# An antibody Fv against a Chitinophaga DUF4248 protein

The target was a DUF4248 domain-containing protein from Chitinophaga, possibly just one domain of it. Its site combined helices and loops, with aromatic and aliphatic side chains among polar and basic ones.

Target sequence: MKEKEAFRIKAMNTKELANSYGVSRRVFNTWLQPFIADIGPRRGHYFTTLQVKMILDKLGPYNLGAE

Starting Fv: VH: QVQLQQSGAELSKPGASVKMSCKASGYTFAFYFMHWIKQRPGQGLEWIGYILAKRGKIEYNQNFKDKATLTADKSSSTAYMELSSLTSEDSAVYYCARQELPYLYWGQGTTLTVSS VL: DIQLTQSPSSLAVSAGDNVTMSCKSSQSVFSEITDKNQLAWYQQKPGQSPKLLIYWASTRESGVPDRFTGSGSGTDFTLTISRVQVEDLAIYYCHQMYSPPTFGGGTKLEIK

Modelled complex:
């Protein structure tokens, strides 16, 4: 059973993702720019769970240890 | 004021390696992609790759994966590119460029001449 | 990969003419996150590095004369230079930032 995977990845907006990475929304949007075509359009103001997973794959996980 | 100061012109022999630099000032270096672009004489612009020092993210154009190595030193706000196994095809001007949404701010270029 | 095709490859005109050049992308460069077309135009004068003219397809960079106009959306983009001046002699490149970033082949503008 993969309950930890489903529970930890959720839909997030730009502000939530930027805060999770510890940067401003402007910096975060700059980071996404090369990958936006792969990620696709948001659902309203939110990235879906699948899109958030793709962002984590492209940028690495936020809140990494040691840092 | 954003400034990108690239290292001076290089004259190299075939088979050698060269490492050129791009020193950034006027912004938080580690937070923005640094791109490298090649332009051979009378030719267009070829994207080599980029590095995002804050995340350790590096991507290369497939044509340059075995040619170029991108690194960065956050403490000196300097990006580096090393070109290996030089040939006459590597003779070009090489630009570093800082990414902004959605455009590039370019350095002055470094001219590399590879002569036999 | 998104290919950018510029046309014409070169043109020669007299000072005072109006010129138009095209950049076509193989895929849309519109971003729903920024609500902008992610396309830029650069001017490269002889012996110089490229300089930004237009970003988001139609927004002029600070200090760029208003005779430079960018237009278009999706896949079809145009740079127009009205009342061309001698100092406009350059190669003009379009550029898109989606990975992998790509440049158009350039349009060389010559002034008689």
């Amino acid at each position: 059973m993969k309950e930890k995977e489903a529970f930890r990845i959720k839909a997030m907006n730009t502000k939530e993702l930027a805060n999770s990475y510890g940067v401003s929304r402007r910096v975060f949007n700059t980071w996404l720019q090369p990958f936006i075509a792969d990620i696709g359009p948001r659902r309203g103001h939110y990235f879906t769970t699948l899109q958030v997973k793709m962002i984590l794959d492209k940028l690495g996980p936020y809140n990494l240890g040691a840092e | 004021q954003v400034q990108l100061q690239q290292s001076g012109a290089e004259l190299s022999k075939p088979g050698a390696s060269v490492k050129m630099s791009c020193k950034a000032s006027g912004y938080t270096f580690a937070f923005y992609f640094m791109h490298w672009i090649k332009q051979r004489p009378g030719q267009g612009l070829e994207w080599i790759g980029y590095i995002l020092a804050k995340r350790g993210k590096i991507e290369y154009n497939q044509n340059f994966k075995d040619k170029a190595t991108l690194t960065a030193d956050k403490s000196s706000s300097t990006a580096y590119m090393e070109l290996s196994s030089l040939t006459s095809e590597d003779s070009a001007v090489y630009y570093c460029a800082r990414q902004e949404l959605p455009y590039l701010y370019w350095g002055q270029g470094t001219t590399l001449t590879v002569s036999s | 990969d998104i290919q950018l095709t510029q046309s014409p490859s070169s043109l020669a005109v007299s000072a005072g003419d109006n010129v138009t050049m095209s950049c076509k992308s193989s895929q849309s460069v519109f971003s729903e996150i920024t609500d902008k077309n992610q396309l830029a135009w650069y001017q490269q004068k002889p012996g110089q590095s490229p300089k930004l003219l237009i970003y988001w397809a139609s927004t002029r960079e600070s200090g760029v004369p208003d005779r430079f106009t960018g237009s278009g959306s999706g896949t079809d983009f145009t740079l127009t230079i009205s009342r061309v001046q001698v100092e406009d002699l350059a190669i003009y490149y379009c550029h898109q930032m989606y990975s992998p970033p790509t440049f158009g082949g350039g349009t060389k503008l010559e002034i008689k």

Binder residues carry H: or L: for the heavy or light chain, numbered sequentially rather than by an antibody scheme, and unprefixed residues belong to the target. All structures and binding effects here were computed, not measured. Each mutant was built on and compared with the reference, the best design up to that point.

## Loops facing Trp31 and Pro34

Computed against the starting design, H:Arg55Asp with L:Ser99Leu was strongly negative for binding. H:Arg55 had lain against Tyr21 and Trp31 and hydrogen-bonded to the backbone of Leu59 and Pro61. L:Ser99 had touched Pro34 and Phe35, with a backbone-to-backbone hydrogen bond to the proline. The mutant could not be placed reliably on the target. Aspartate lacks arginine's reach and donor groups, a plausible cause, although the two replacements could not be separated.

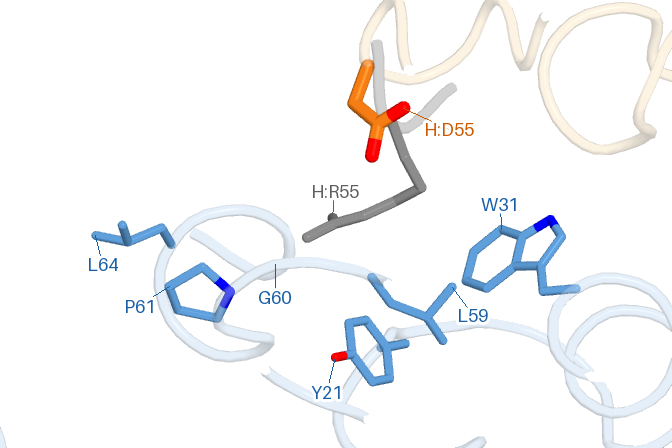
H:Arg55Asp near Tyr21, Trp31, Leu59 and Pro61, with the old side chain gray, the new one orange and target residues blue. Only one of the repeated predictions is pictured each time, with dashes for its possible hydrogen bonds; the text follows the consensus of the predictions, so the two can differ.

The predicted effect of H:Leu52Tyr with L:Ser99Arg was very unfavorable. H:Leu52 had rested against Trp31, and L:Ser99 against Pro34 and Phe35. Again no trustworthy pose emerged. Both new side chains were larger, so crowding at either spot was possible.

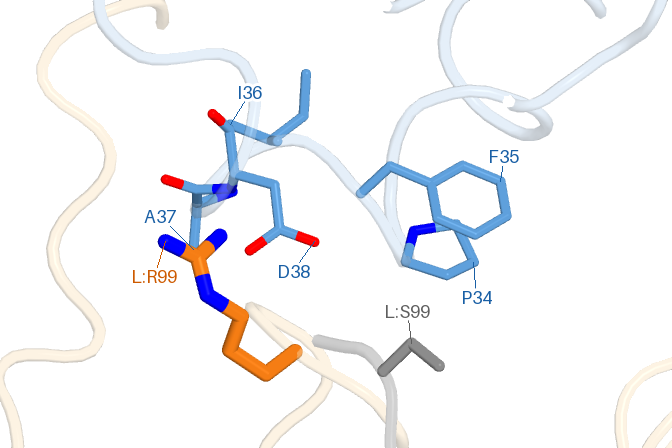
L:Ser99Arg, laid onto the earlier design's pose, near Pro34, Phe35 and Ile36.

I'd call H:Tyr32Ile with H:Leu52Asn a heavy loser for predicted binding. H:Tyr32 had only grazed Val27 and Thr30, while H:Leu52 had supplied a nonpolar surface for Trp31. A polar amide may have suited that ring poorly, but an uncertain pose and a second replacement left the cause open.

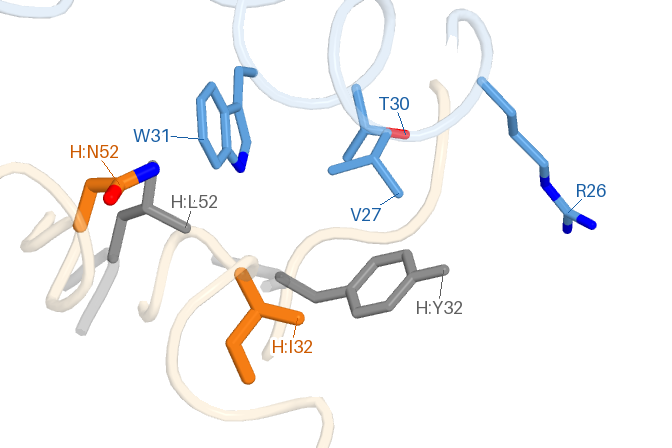
H:Tyr32Ile and H:Leu52Asn with Arg26, Val27, Thr30 and Trp31.

Carrying H:Lys57Asp, the binder was expected to be much weaker than the reference. The lysine had lain along Phe35 and Lys58 and hydrogen-bonded to the Lys58 backbone. The mutant had no dependable pose, but a short, negative side chain would be a poor substitute beside an aromatic ring and a backbone carbonyl.

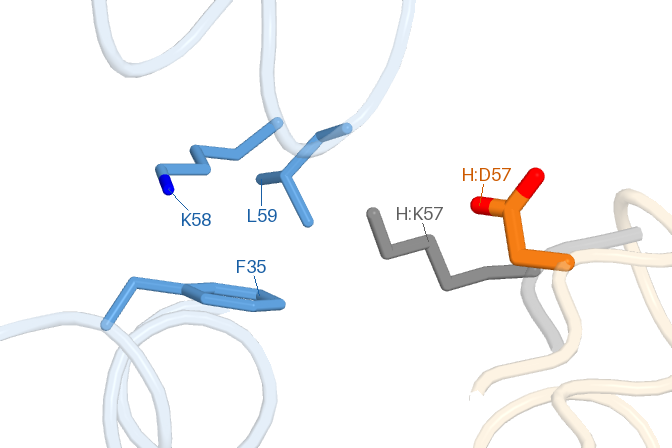
H:Lys57Asp, laid onto the earlier design's pose, near Phe35, Lys58 and Leu59.

## The Ile36 and Val27 flanks

With L:Ser31Arg, modelled binding fell sharply. The serine had merely brushed Ile36, and the mutant found no convincing placement. Losing so faint a contact did not explain the result; perhaps there was no room for a long, charged side chain.

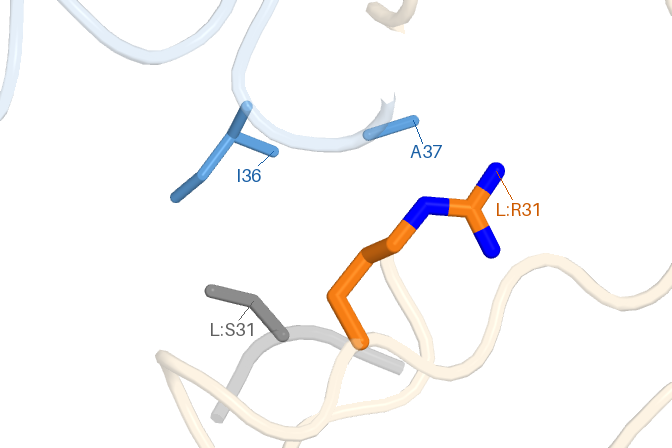
L:Ser31Arg beside Ile36 and Ala37.

Computed against the reference, H:Phe31Leu was positive for binding, and this mutant became the new reference. The phenylalanine had touched Val27 and made a backbone hydrogen bond to Trp31. Leucine kept the bond but lost the Val27 contact. The smaller side chain may have fitted more easily, though the contacts alone did not account for the gain.

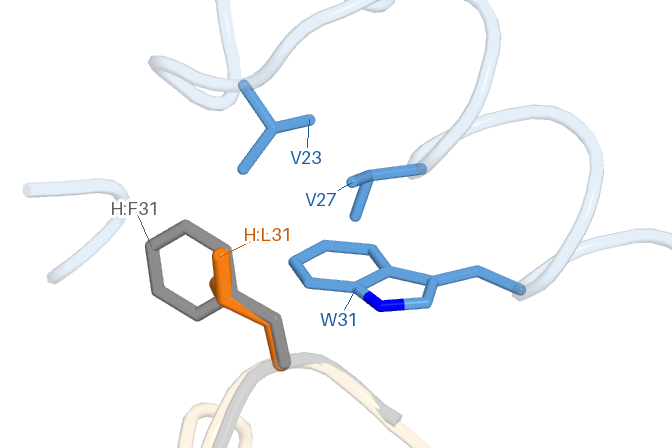
H:Phe31Leu with Val23, Val27 and Trp31.

The predicted effect of H:Lys54Arg with L:Ile33Leu was favorable, and both were carried forward. Arginine kept the lysine's contact with Trp31 and added a hydrogen bond to the Tyr21 backbone. L:Ile33 had touched Asn29, Leu32 and Ile36 in the reference, whereas leucine met Ile36 and Arg42. Either the added bond or the shifted nonpolar contact could have helped.

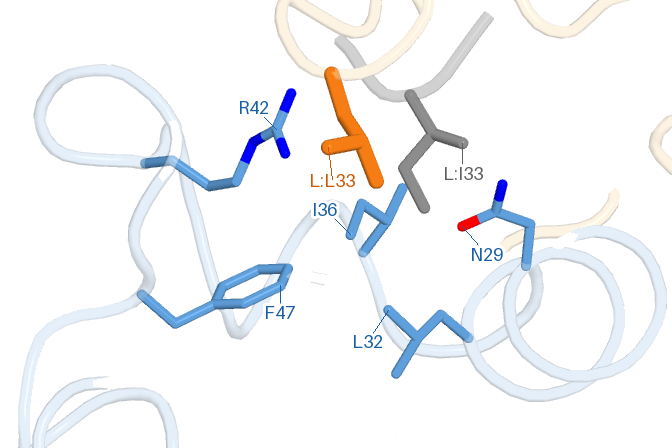
L:Ile33Leu among Asn29, Leu32, Ile36, Arg42 and Phe47.

## The stretch from Asn29 to Phe35

I'd call H:Leu101Ala a loser for predicted binding, so the reference stood. Leucine had covered Asn29 and Thr30. Alanine touched Thr30 and Gln33 instead, and H:Phe33 lost a contact with Phe35. A methyl group probably buried too little of this helical surface.

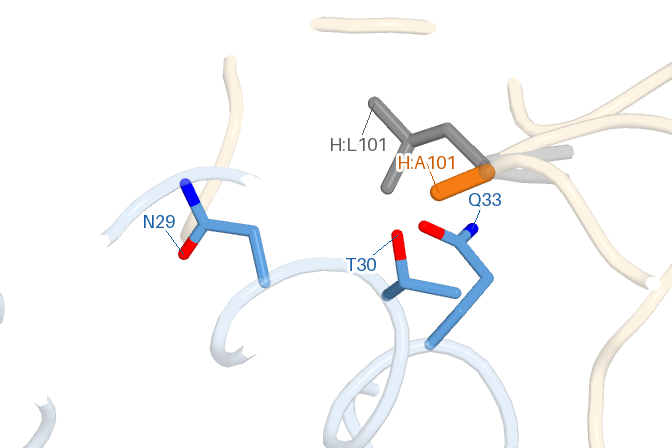
H:Leu101Ala facing Asn29, Thr30 and Gln33.

Carrying H:Leu52Met, the binder was predicted to be weaker than the reference. Both side chains lay against Trp31, so the contacts offered no explanation. Branched leucine may simply have matched the ring better than flexible methionine.

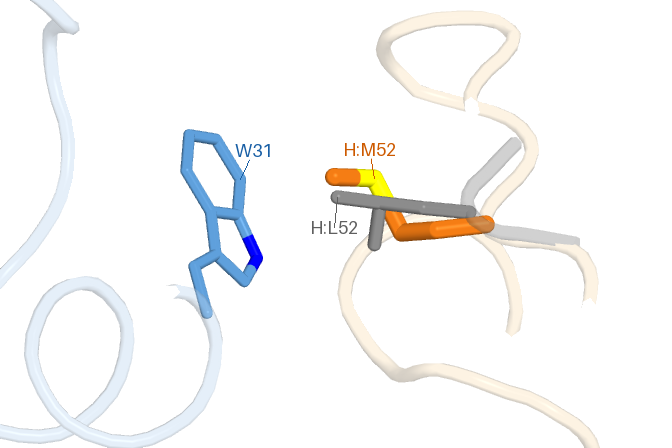
H:Leu52Met beside Trp31.

With H:Phe33Trp and H:Leu101Phe together, modelled binding stayed about where it was, and neither was kept. The tryptophan preserved contacts with Trp31, Pro34 and Phe35 and added a hydrogen bond to the Trp31 backbone. H:Phe101 kept Thr30 and exchanged Asn29 for Gln33. Elsewhere, H:Tyr50 reached Phe35 and H:Gln99 hydrogen-bonded to Gln33, while H:Lys57 moved to Leu59, giving up Phe35 and its bond to Lys58. The gains and losses may have cancelled.

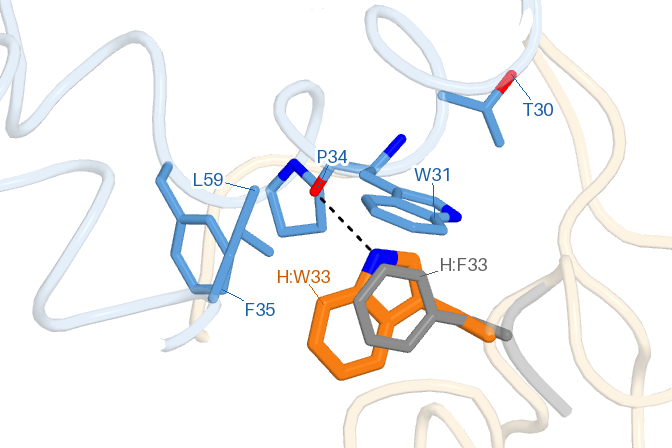
H:Phe33Trp with Thr30, Trp31, Pro34, Phe35 and Leu59.

Computed against the reference, H:Lys57Gln was strongly negative for binding. Glutamine retained the hydrogen bond to the Lys58 backbone, but rested on Leu59 rather than Phe35 and Lys58. H:Phe33 also lost Phe35, and H:Leu31 lost a Val27 contact that had reappeared in the reference. H:Gln99 gained contact with Thr30, as did L:Leu33 with Leu32. The previous mutant had tolerated a similar shift of the lysine, so I would suspect the positive charge, which both aspartate and glutamine removed.

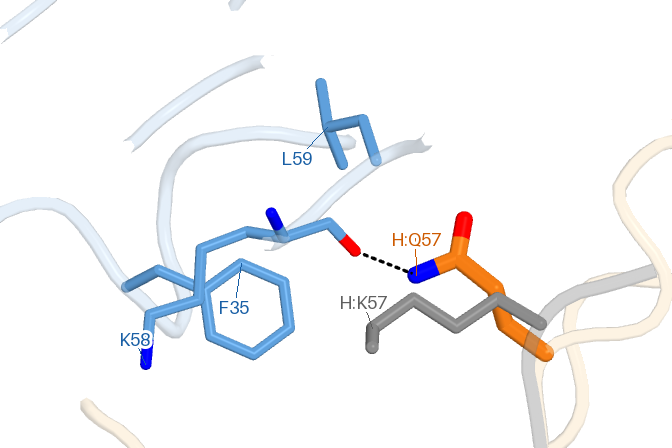
H:Lys57Gln near Phe35, Lys58 and Leu59.

## CDR-H3 and the surrounding loops

The predicted effect of H:Leu104Ala was very favorable, making this mutant the reference. Neither side chain touched the target consistently. Elsewhere, H:Arg55 gained a hydrogen bond to the Gly60 backbone, H:Gln99 came against Gln33, and L:Leu33 reached Ile39. The contacts of H:Leu31 with Val27 and H:Phe33 with Phe35 disappeared, along with the bond from L:Ser99 to Pro34. The effect was presumably indirect, with less bulk in CDR-H3 letting the loops settle differently.

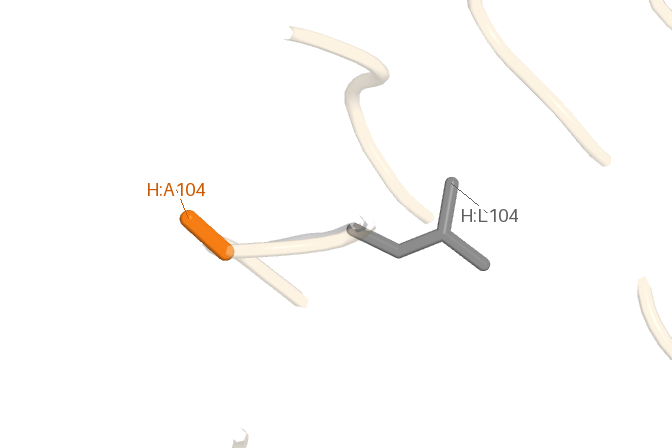
H:Leu104Ala, with the old binder laid onto the new pose and no target residue close enough to draw.

I'd call H:Phe33Leu with H:Leu52Met a heavy loser for predicted binding. H:Leu33 still met Trp31 and Pro34, and H:Met52 still met Trp31, but H:Lys57 lost Phe35 and H:Leu101 lost Thr30. The methionine had already been unfavorable alone in an earlier reference. Removing the aromatic ring may have added to the cost, though that replacement was never tested by itself.

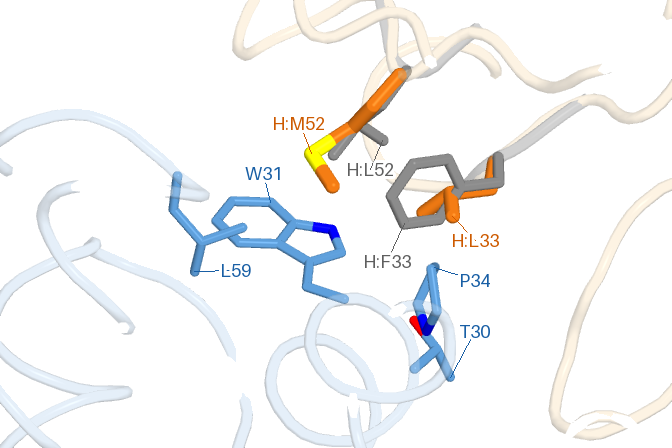
H:Phe33Leu and H:Leu52Met with Thr30, Trp31, Pro34 and Leu59.

Carrying L:Tyr98Met, the binder was expected to bind much like the reference, which stayed in place. Methionine covered Ile36 and Ala37 as tyrosine had, suggesting that this patch needed nonpolar bulk but not specifically a ring or hydroxyl.

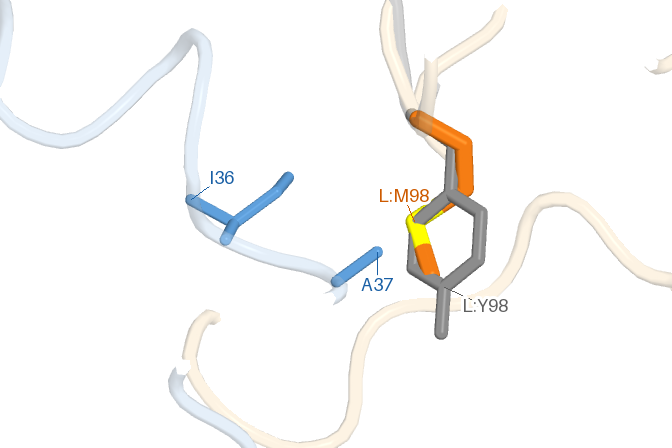
L:Tyr98Met beside Ile36 and Ala37.

With H:Arg54Leu, modelled binding was essentially unchanged, and arginine was retained. Leucine kept the Trp31 contact but lost the hydrogen bond to the Tyr21 backbone. That bond therefore seemed dispensable, hinting that L:Ile33Leu may have contributed more to the earlier paired gain.

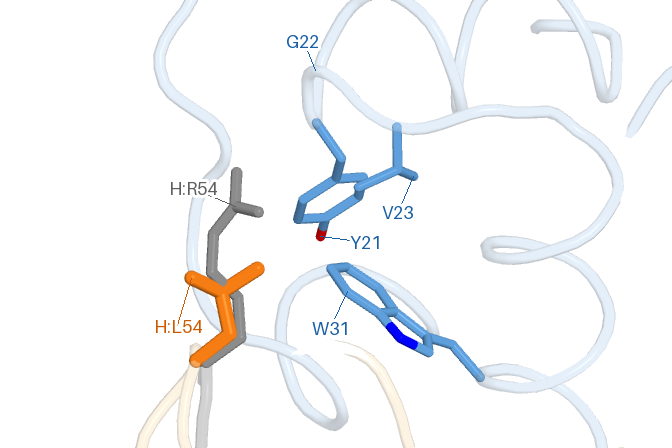
H:Arg54Leu near Tyr21, Gly22, Val23 and Trp31.

Computed against the reference, H:Leu101Asp was negative for binding and was not kept. Leucine had rested on Thr30, whereas aspartate only skimmed Gln33, and L:Met97 lost its backbone hydrogen bond to Gln33. As with alanine, a shortage of nonpolar bulk was a likely cause.

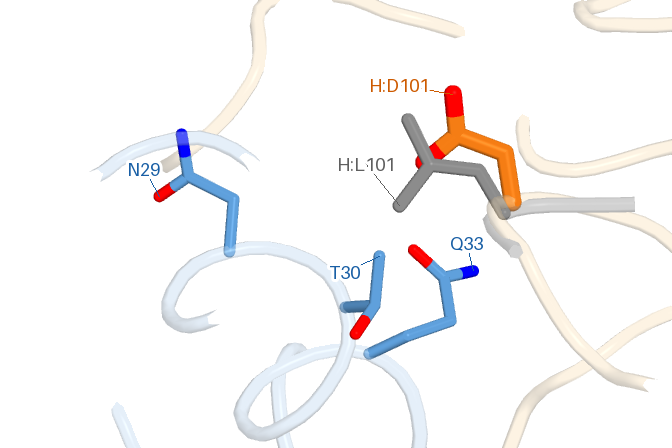
H:Leu101Asp facing Asn29, Thr30 and Gln33.

## The whole interface

The best design combined H:Phe31Leu, H:Lys54Arg, H:Leu104Ala and L:Ile33Leu. It was predicted to bind far better than the start, and its interface was modelled with confidence.

Final Fv: VH: QVQLQQSGAELSKPGASVKMSCKASGYTFALYFMHWIKQRPGQGLEWIGYILARRGKIEYNQNFKDKATLTADKSSSTAYMELSSLTSEDSAVYYCARQELPYAYWGQGTTLTVSS VL: DIQLTQSPSSLAVSAGDNVTMSCKSSQSVFSELTDKNQLAWYQQKPGQSPKLLIYWASTRESGVPDRFTGSGSGTDFTLTISRVQVEDLAIYYCHQMYSPPTFGGGTKLEIK

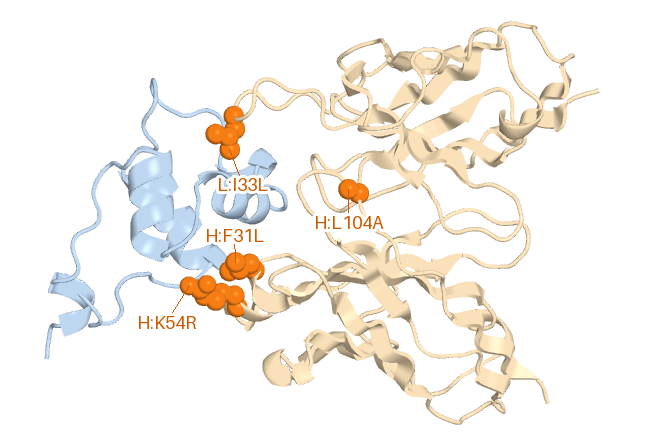
The final complex, with the target pale blue, the binder pale orange and the side chains that differ from the start as orange spheres.

The predictions favored surrounding Trp31 and Pro34 with nonpolar surface, using leucine at H:52 and, less certainly, an aromatic ring at H:33. They favored lysine at H:57 beside Phe35 and Lys58, and every reference kept H:Arg55, which reached the backbone from Leu59 to Pro61. Leucine suited H:31, and a sizeable hydrophobic side chain suited H:101 over Thr30. In the light chain, L:Leu33 and either tyrosine or methionine at L:98 covered the patch around Ile36, while H:54 accepted arginine or leucine. Away from the target, small alanine was strongly preferred to leucine at H:104.

The predictions argued against removing the positive charge at H:57, methionine at H:52, alanine or aspartate at H:101, and arginine at L:31. Aspartate at H:55, tyrosine or asparagine at H:52, isoleucine at H:32 and larger residues at L:99 also looked risky, although each appeared only alongside another replacement.